# A nanobody against a Streptomyces carrier domain

The target is a carrier domain-containing protein from Streptomyces, possibly just one domain of it, and the binder is a 118-residue nanobody. All structures and binding effects here come from computation, not experiment.

Target sequence: MTPPQSLDDDAGDIMATQLAQAWHMTFGTPPDESSNFYEAGGQSIDAARMASAAAQSLPQVEDLDAHLMTSLLNEERWADVVRSGREFIAQSPRDPDLGTAG

Starting nanobody: QVQLQESGGGLVQAGGSLRLSCAGSGRTFSIAFMAWFRQAPGKEREFVSSIASGTGSTVYRDSVKGRFTIARDNAANAVYLQMNSLKPEDTAVYYCAAWDRAILSFYWGQGTQVTVSS

Numbering runs sequentially along each chain, without an antibody scheme. The starting nanobody lies across a mostly helical surface. Its CDR1 residue F33 rests on target A66 and M69, while CDR2 hydrogen-bonds to D63 in a target loop. In CDR3, W99 and F106 cover the target helix around A48, and R101 forms a salt bridge with target D65. The framework joins in, with F47 against target M69, T70 and L73.

Each trial alters the template, meaning the best design so far, and is compared with it. Changed residues are always the binder's.

## Trial 1

The changes are F33->L, G54->H and W99->M. F33 touches target A66 and M69, and G54 makes a backbone hydrogen bond to target D63. W99 lies along target A48, R49 and S52, hydrogen-bonding to the last.

The variant comes out far ahead in the prediction and becomes the template. L33 keeps the same partners, H54 adds target E62, and M99 sits between target A48 and M69. Binder F37 and F47 give up target S44 and gain L73 and N74 respectively, while binder S50 hydrogen-bonds to target T70. Slimmer hydrophobic side chains may let the nanobody seat better, though no change is tested alone.

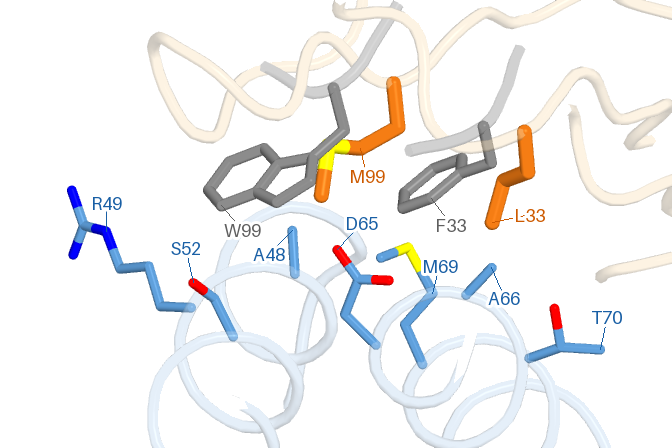
W99->M and F33->L near target A48, A66 and M69, with old side chains gray, new ones orange and target residues blue. Here and below, any dashes link polar atoms that lie close in one sampled model; the text goes by what most predictions agree on, which may be fewer bonds.

## Trial 2

Next come L33->E, H54->R and M99->W. L33 and M99 share target M69, and H54 lies by target E62 and D63.

Computed binding goes down sharply, and the complex can no longer be modelled reliably. A carboxylate probably suits the nonpolar A66 and M69 patch poorly, but the other changes could also contribute.

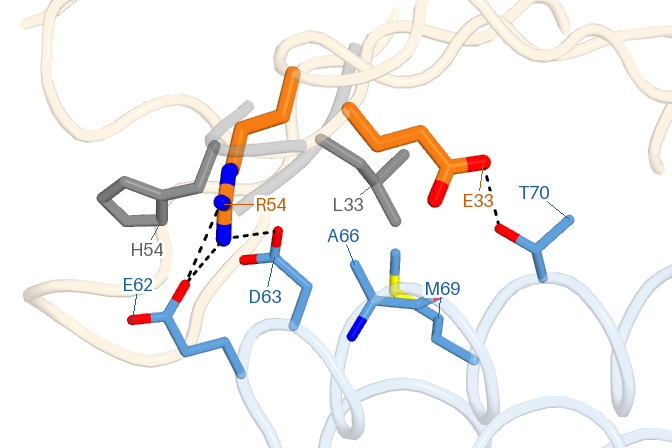
L33->E and H54->R beside target E62, D63, A66 and M69.

## Trial 3

This trial combines A32->P, L104->K and F106->S. A32 grazes target D65 and A66, L104 rests on target S52, and F106 covers target S44 and A48.

Predicted affinity falls steeply, with no dependable placement. CDR3 loses hydrophobic surface while proline constrains CDR1, and either might be responsible.

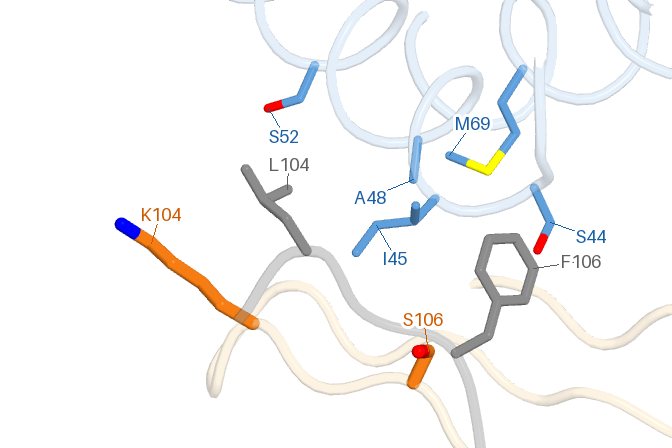
F106->S and L104->K overlaid on the template's pose, near target S44, A48 and S52.

## Trial 4

A32->I enlarges a side chain that only brushes target D65 and A66.

The variant comes out behind in the prediction. I32 does press more fully against both residues, but binder R101 loses its salt bridge to target D63, and binder L104 leaves target S52. The added bulk seems to win a local contact by displacing CDR3.

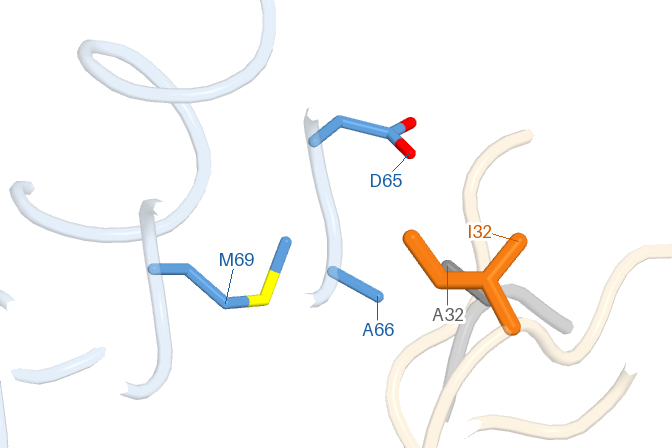
A32->I next to target D65, A66 and M69.

## Trial 5

Here the changes are T55->S, M99->W and R101->S. T55 hydrogen-bonds to target D63, M99 touches target A48 and M69, and R101 pairs with target D63 and D65.

Computed binding drops heavily, and the orientation is uncertain. Removing the positive charge from the aspartate pair is a plausible cause, though it is not isolated.

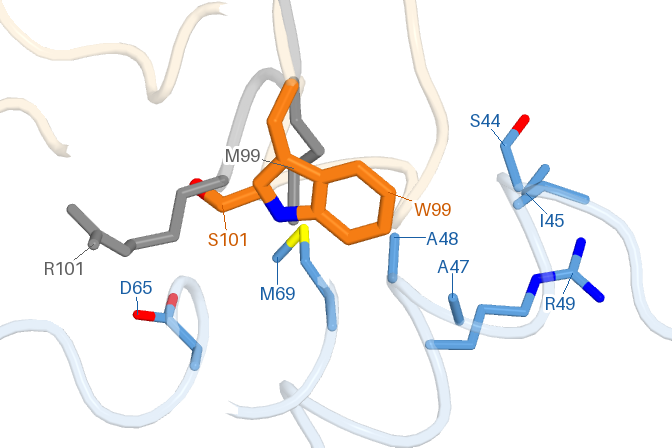
M99->W and R101->S placed on the template's pose, by target A48, D65 and M69.

## Trial 6

L33->G removes the side chain lying over target A66 and M69.

This change alone puts the design far behind in the prediction, without a credible complex. Glycine presumably leaves the hydrophobic patch uncovered and may loosen CDR1 as well.

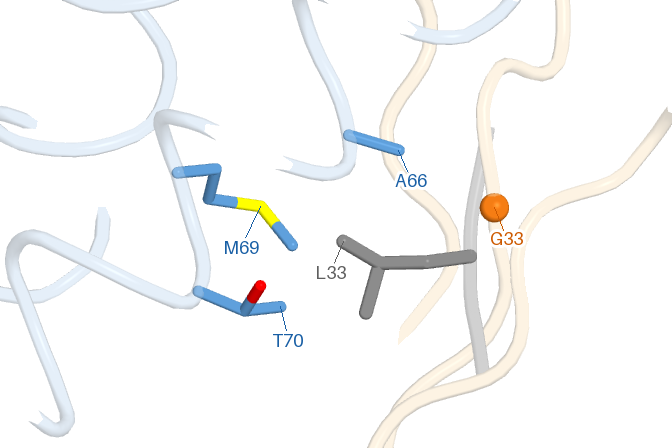
L33->G facing target A66, M69 and T70.

## Trial 7

L33->Q, R101->Q and F106->Y go in together. L33 covers target A66 and M69, R101 bridges target D63 and D65, and F106 meets target S44 and A48.

There is a large fall in predicted affinity, and docking is unreliable. The glutamines offer similar reach but lack leucine's nonpolar tip and arginine's charge, which may matter more than size. The tyrosine's part is unknown.

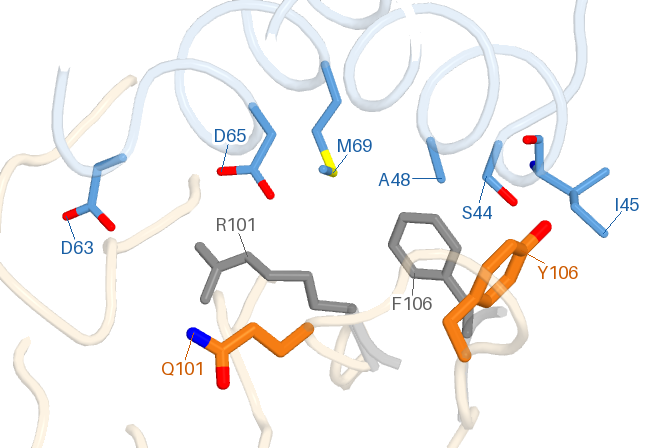
F106->Y and R101->Q on the template's pose, near target S44, A48, D63 and D65.

## Trial 8

The pair is L33->P and R101->K, replacing the leucine on target A66 and M69 and the arginine at target D63 and D65.

Computed binding goes far down, with no trustworthy arrangement. Proline could distort the strand leaving CDR1, while lysine keeps the charge but may span the aspartates less well. The two effects cannot be separated.

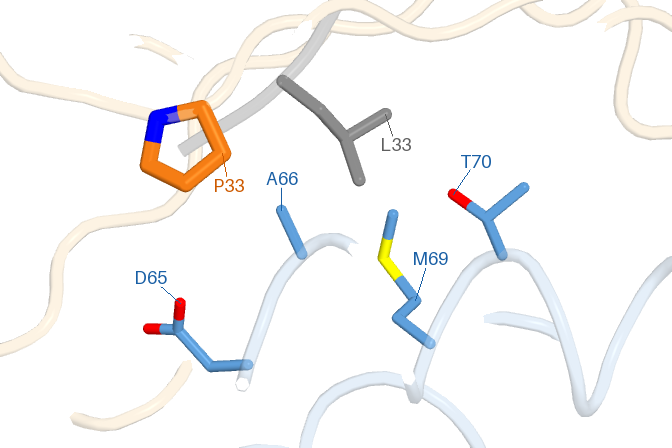
L33->P beside target D65, A66 and M69.

## Trial 9

T55->Y replaces a residue that nestles against target E62 and D63, bonding to D63 through both backbone and side chain.

Predicted affinity falls greatly, and no clear binding mode emerges. Tyrosine also has a hydroxyl, but at the end of a large ring, probably too far out to stand in for threonine's.

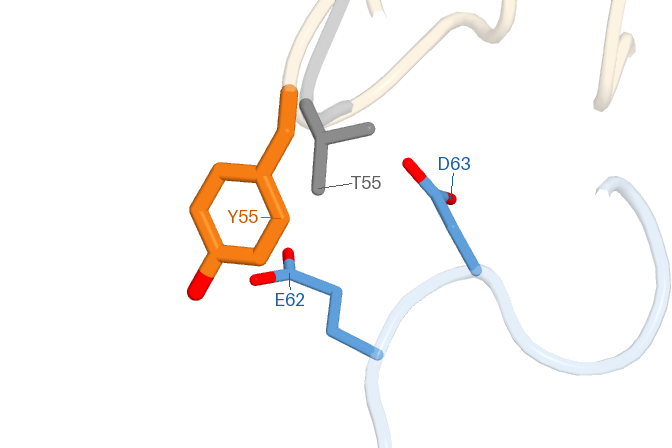
T55->Y superposed on the template's pose, at target E62 and D63.

## Trial 10

This variant carries A52->E, T55->I and L104->T. Binder A52 and T55 both meet target D63, and L104 touches target S52.

It lands far behind in the prediction, its position unresolved. Glutamate would bring like charge up to D63, and isoleucine cannot make threonine's side-chain hydrogen bond. Shortening L104 may add to the cost.

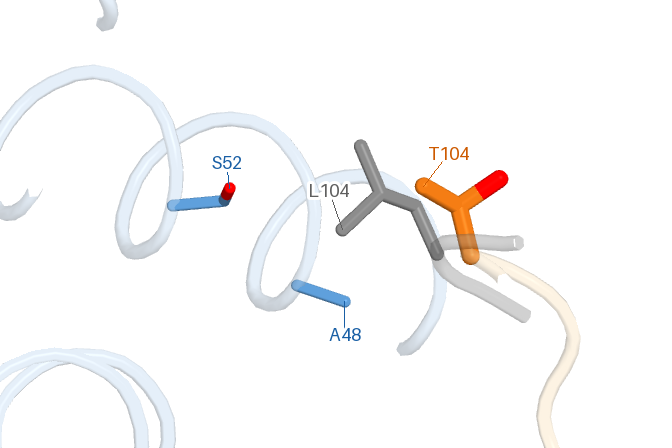
L104->T set onto the template's pose, near target A48 and S52.

## Trial 11

H54->R alters the residue that touches target E62 and bonds through its backbone to target D63.

Computed binding goes down a long way, and the model finds no reliable fit. Arginine looks attractive beside acidic residues, and the contacts do not explain the loss. Perhaps this turn accommodates a long side chain poorly. This change could by itself account for trial 2.

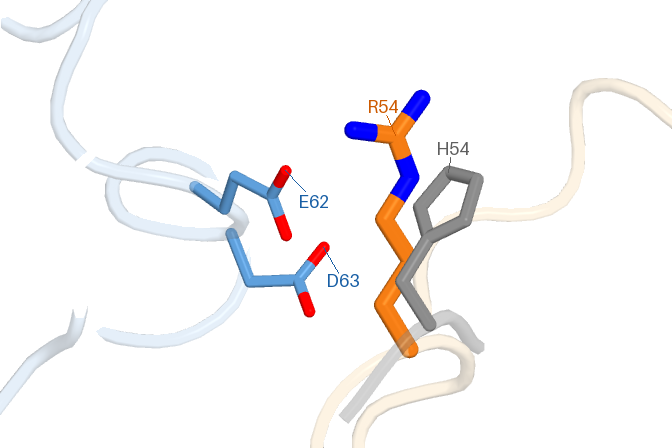
H54->R alongside target E62 and D63.

## Trial 12

The changes are T55->L, L104->D and F106->Y. T55 bonds to target D63, L104 contacts target S52, and F106 lies over target S44 and A48.

Predicted affinity is much lower, with the placement in doubt. Losing the T55 hydroxyl fits trial 9, although putting a charge in place of L104 or extending F106 might also hurt.

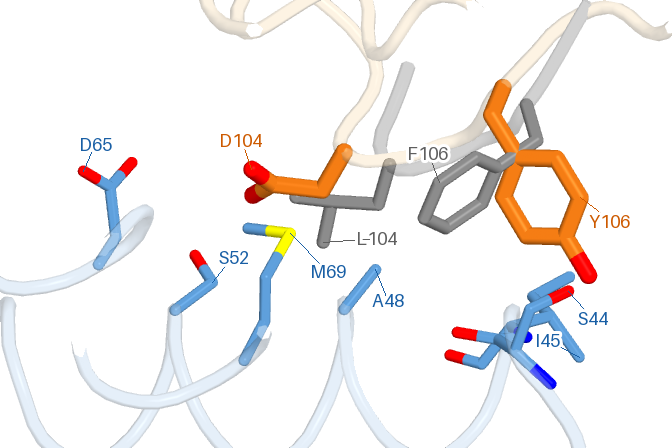
F106->Y and L104->D mapped onto the template's pose, by target S44, A48 and S52.

## Trial 13

A32->G and H54->R accompany R101->S. A32 skims target D65 and A66, H54 sits at target E62 and D63, and R101 pairs with target D63 and D65.

The prediction puts this design far behind and gives no settled complex. H54->R already does that alone, so little can be learned about the other changes.

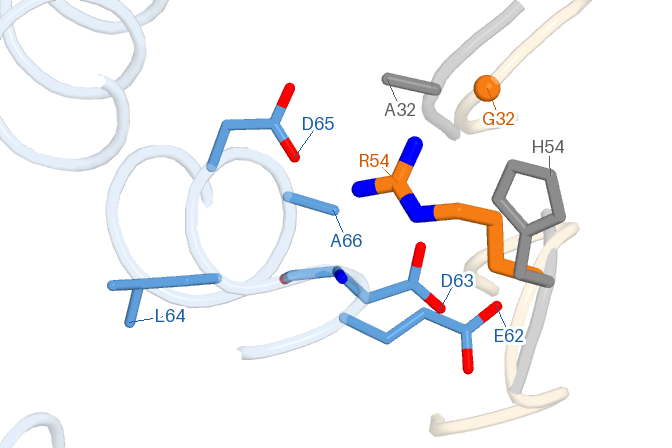
H54->R and A32->G on the template's pose, near target E62, D63, D65 and A66.

## Trial 14

Now come A32->H, L33->H and F106->E. A32 is at the edge of target D65 and A66, L33 covers target A66 and M69, and F106 touches target S44 and A48.

Computed binding falls steeply, leaving the interface undefined. Crowding at position 32 would echo trial 4, and the other changes put polar groups where hydrophobic ones sat.

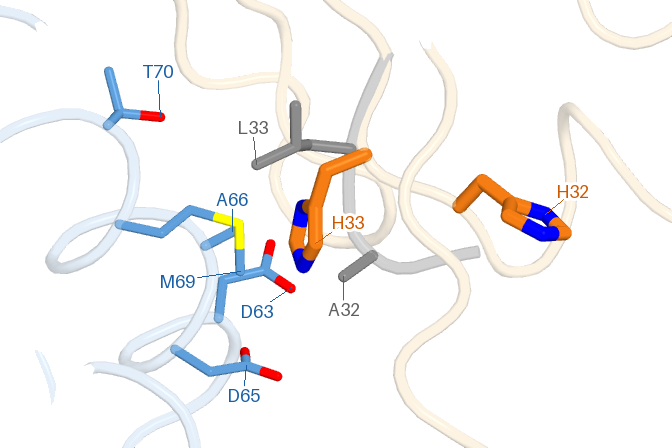
L33->H and A32->H overlaid on the template's pose, by target D65, A66 and M69.

## Trial 15

H54->G restores the starting residue, removing a ring that touches target E62 at a position whose backbone bonds to target D63.

Predicted affinity rises, and this becomes the template. The E62 contact goes, the backbone bond stays, and binder L104 now reaches target R49. Glycine may let the CDR2 turn relax. The gain in trial 1 therefore probably came from F33->L, W99->M or both.

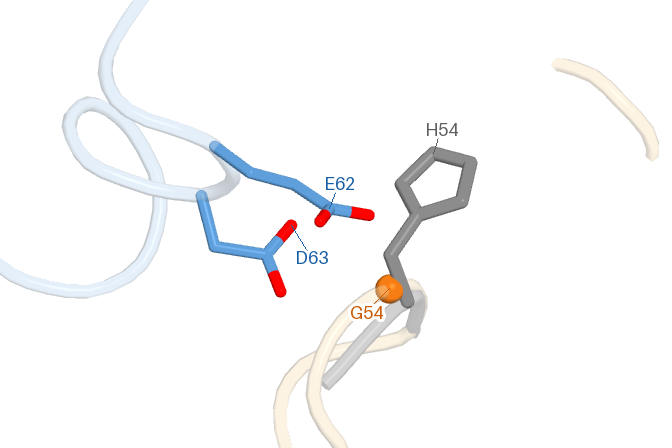
H54->G at target E62 and D63.

## Trial 16

This trial brings A52->K, S53->K and L104->Y. Binder A52 touches target D63, S53 has no consistent partner, and L104 lies against target R49 and S52.

The variant comes out far behind in the prediction, with no convincing orientation. The lysines complement the acidic loop in charge but may not fit beside it, and the tyrosine could crowd the helix.

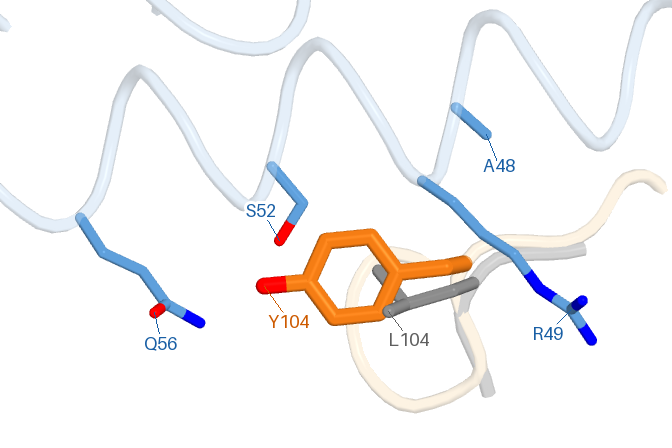
L104->Y placed on the template's pose, near target A48, R49 and S52.

## Trial 17

S57->R is combined with L104->F and F106->Y. S57 lightly touches target F88, L104 meets target R49 and S52, and F106 contacts target S44.

Computed binding goes down markedly, and the docking is uncertain. Every side chain grows, so crowding is plausible, but no single change can be blamed.

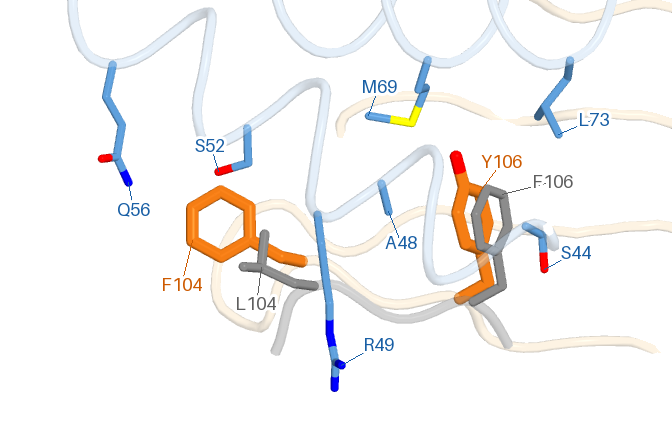
F106->Y and L104->F laid over the template's pose, near target S44, R49 and S52.

## Trial 18

S57->D and S105->N replace serines that make only glancing contact with target F88 and I45, respectively.

The pair comes out ahead in the prediction and is carried forward. D57 now lies against F88 and N105 against I45, and binder L104 gains a backbone hydrogen bond to target R49. Slightly larger residues may fill out the rim, though the contacts do not show which matters or why an acid should suit F88.

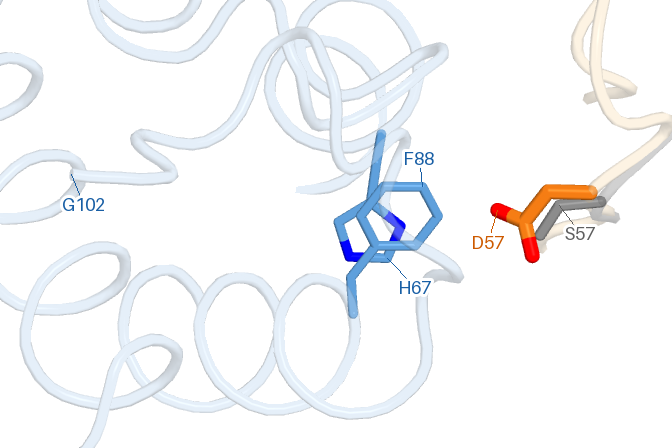
S57->D near target H67 and F88.

## Trial 19

L33->G is paired with A52->V. L33 covers target A66 and M69, and binder A52 sits against target D63.

Predicted affinity falls a long way, with no reliable complex. L33->G had the same effect alone on an earlier template, so the valine cannot be judged.

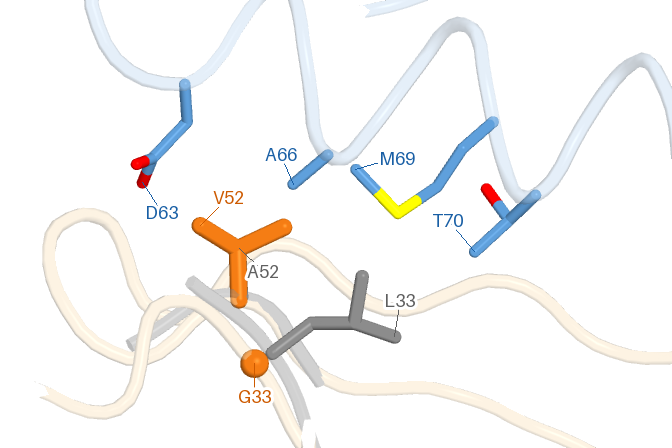
A52->V and L33->G on the template's pose, by target D63, A66 and M69.

## The final design and what the target wants

The best design is that of trial 18, carrying F33->L, S57->D, W99->M and S105->N. It is far ahead of the start in predicted binding, and its interface is modelled with confidence.

Final nanobody: QVQLQESGGGLVQAGGSLRLSCAGSGRTFSIALMAWFRQAPGKEREFVSSIASGTGDTVYRDSVKGRFTIARDNAANAVYLQMNSLKPEDTAVYYCAAMDRAILNFYWGQGTQVTVSS

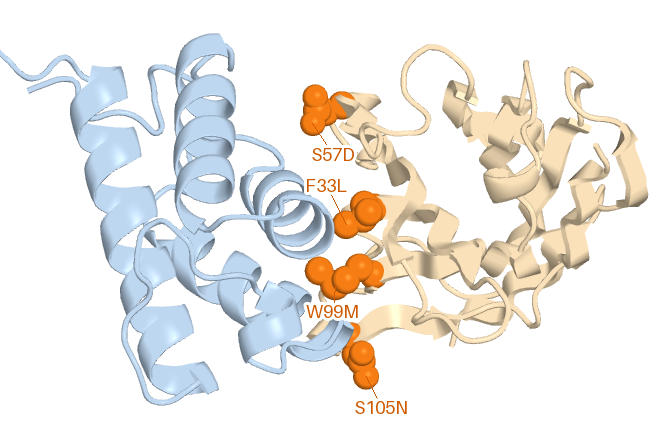
The whole final complex, with the target pale blue, the binder pale orange and side chains that differ from the start as orange spheres.

The predictions favor a hydrophobic center of moderate bulk, with binder L33 and M99 around target M69, A66 and A48. Framework F37 and F47 extend this surface to target L73.

At the target's acidic loop, they favor a compact CDR2, with glycine at 54 and threonine at 55 bonding to D63. Binder A52 and R101, the latter bridging target D63 and D65, are worth keeping, though neither is changed alone. The same caveat applies to binder L104 and F106 along the target's S44 to S52 helix. At the rim, binder D57 and N105 are favored as a pair.

The predictions argue against stripping the side chain from binder position 33, adding bulk at 32, or placing arginine at 54 or tyrosine at 55. Close fit appears to count for more here than extra size or extra positive charge.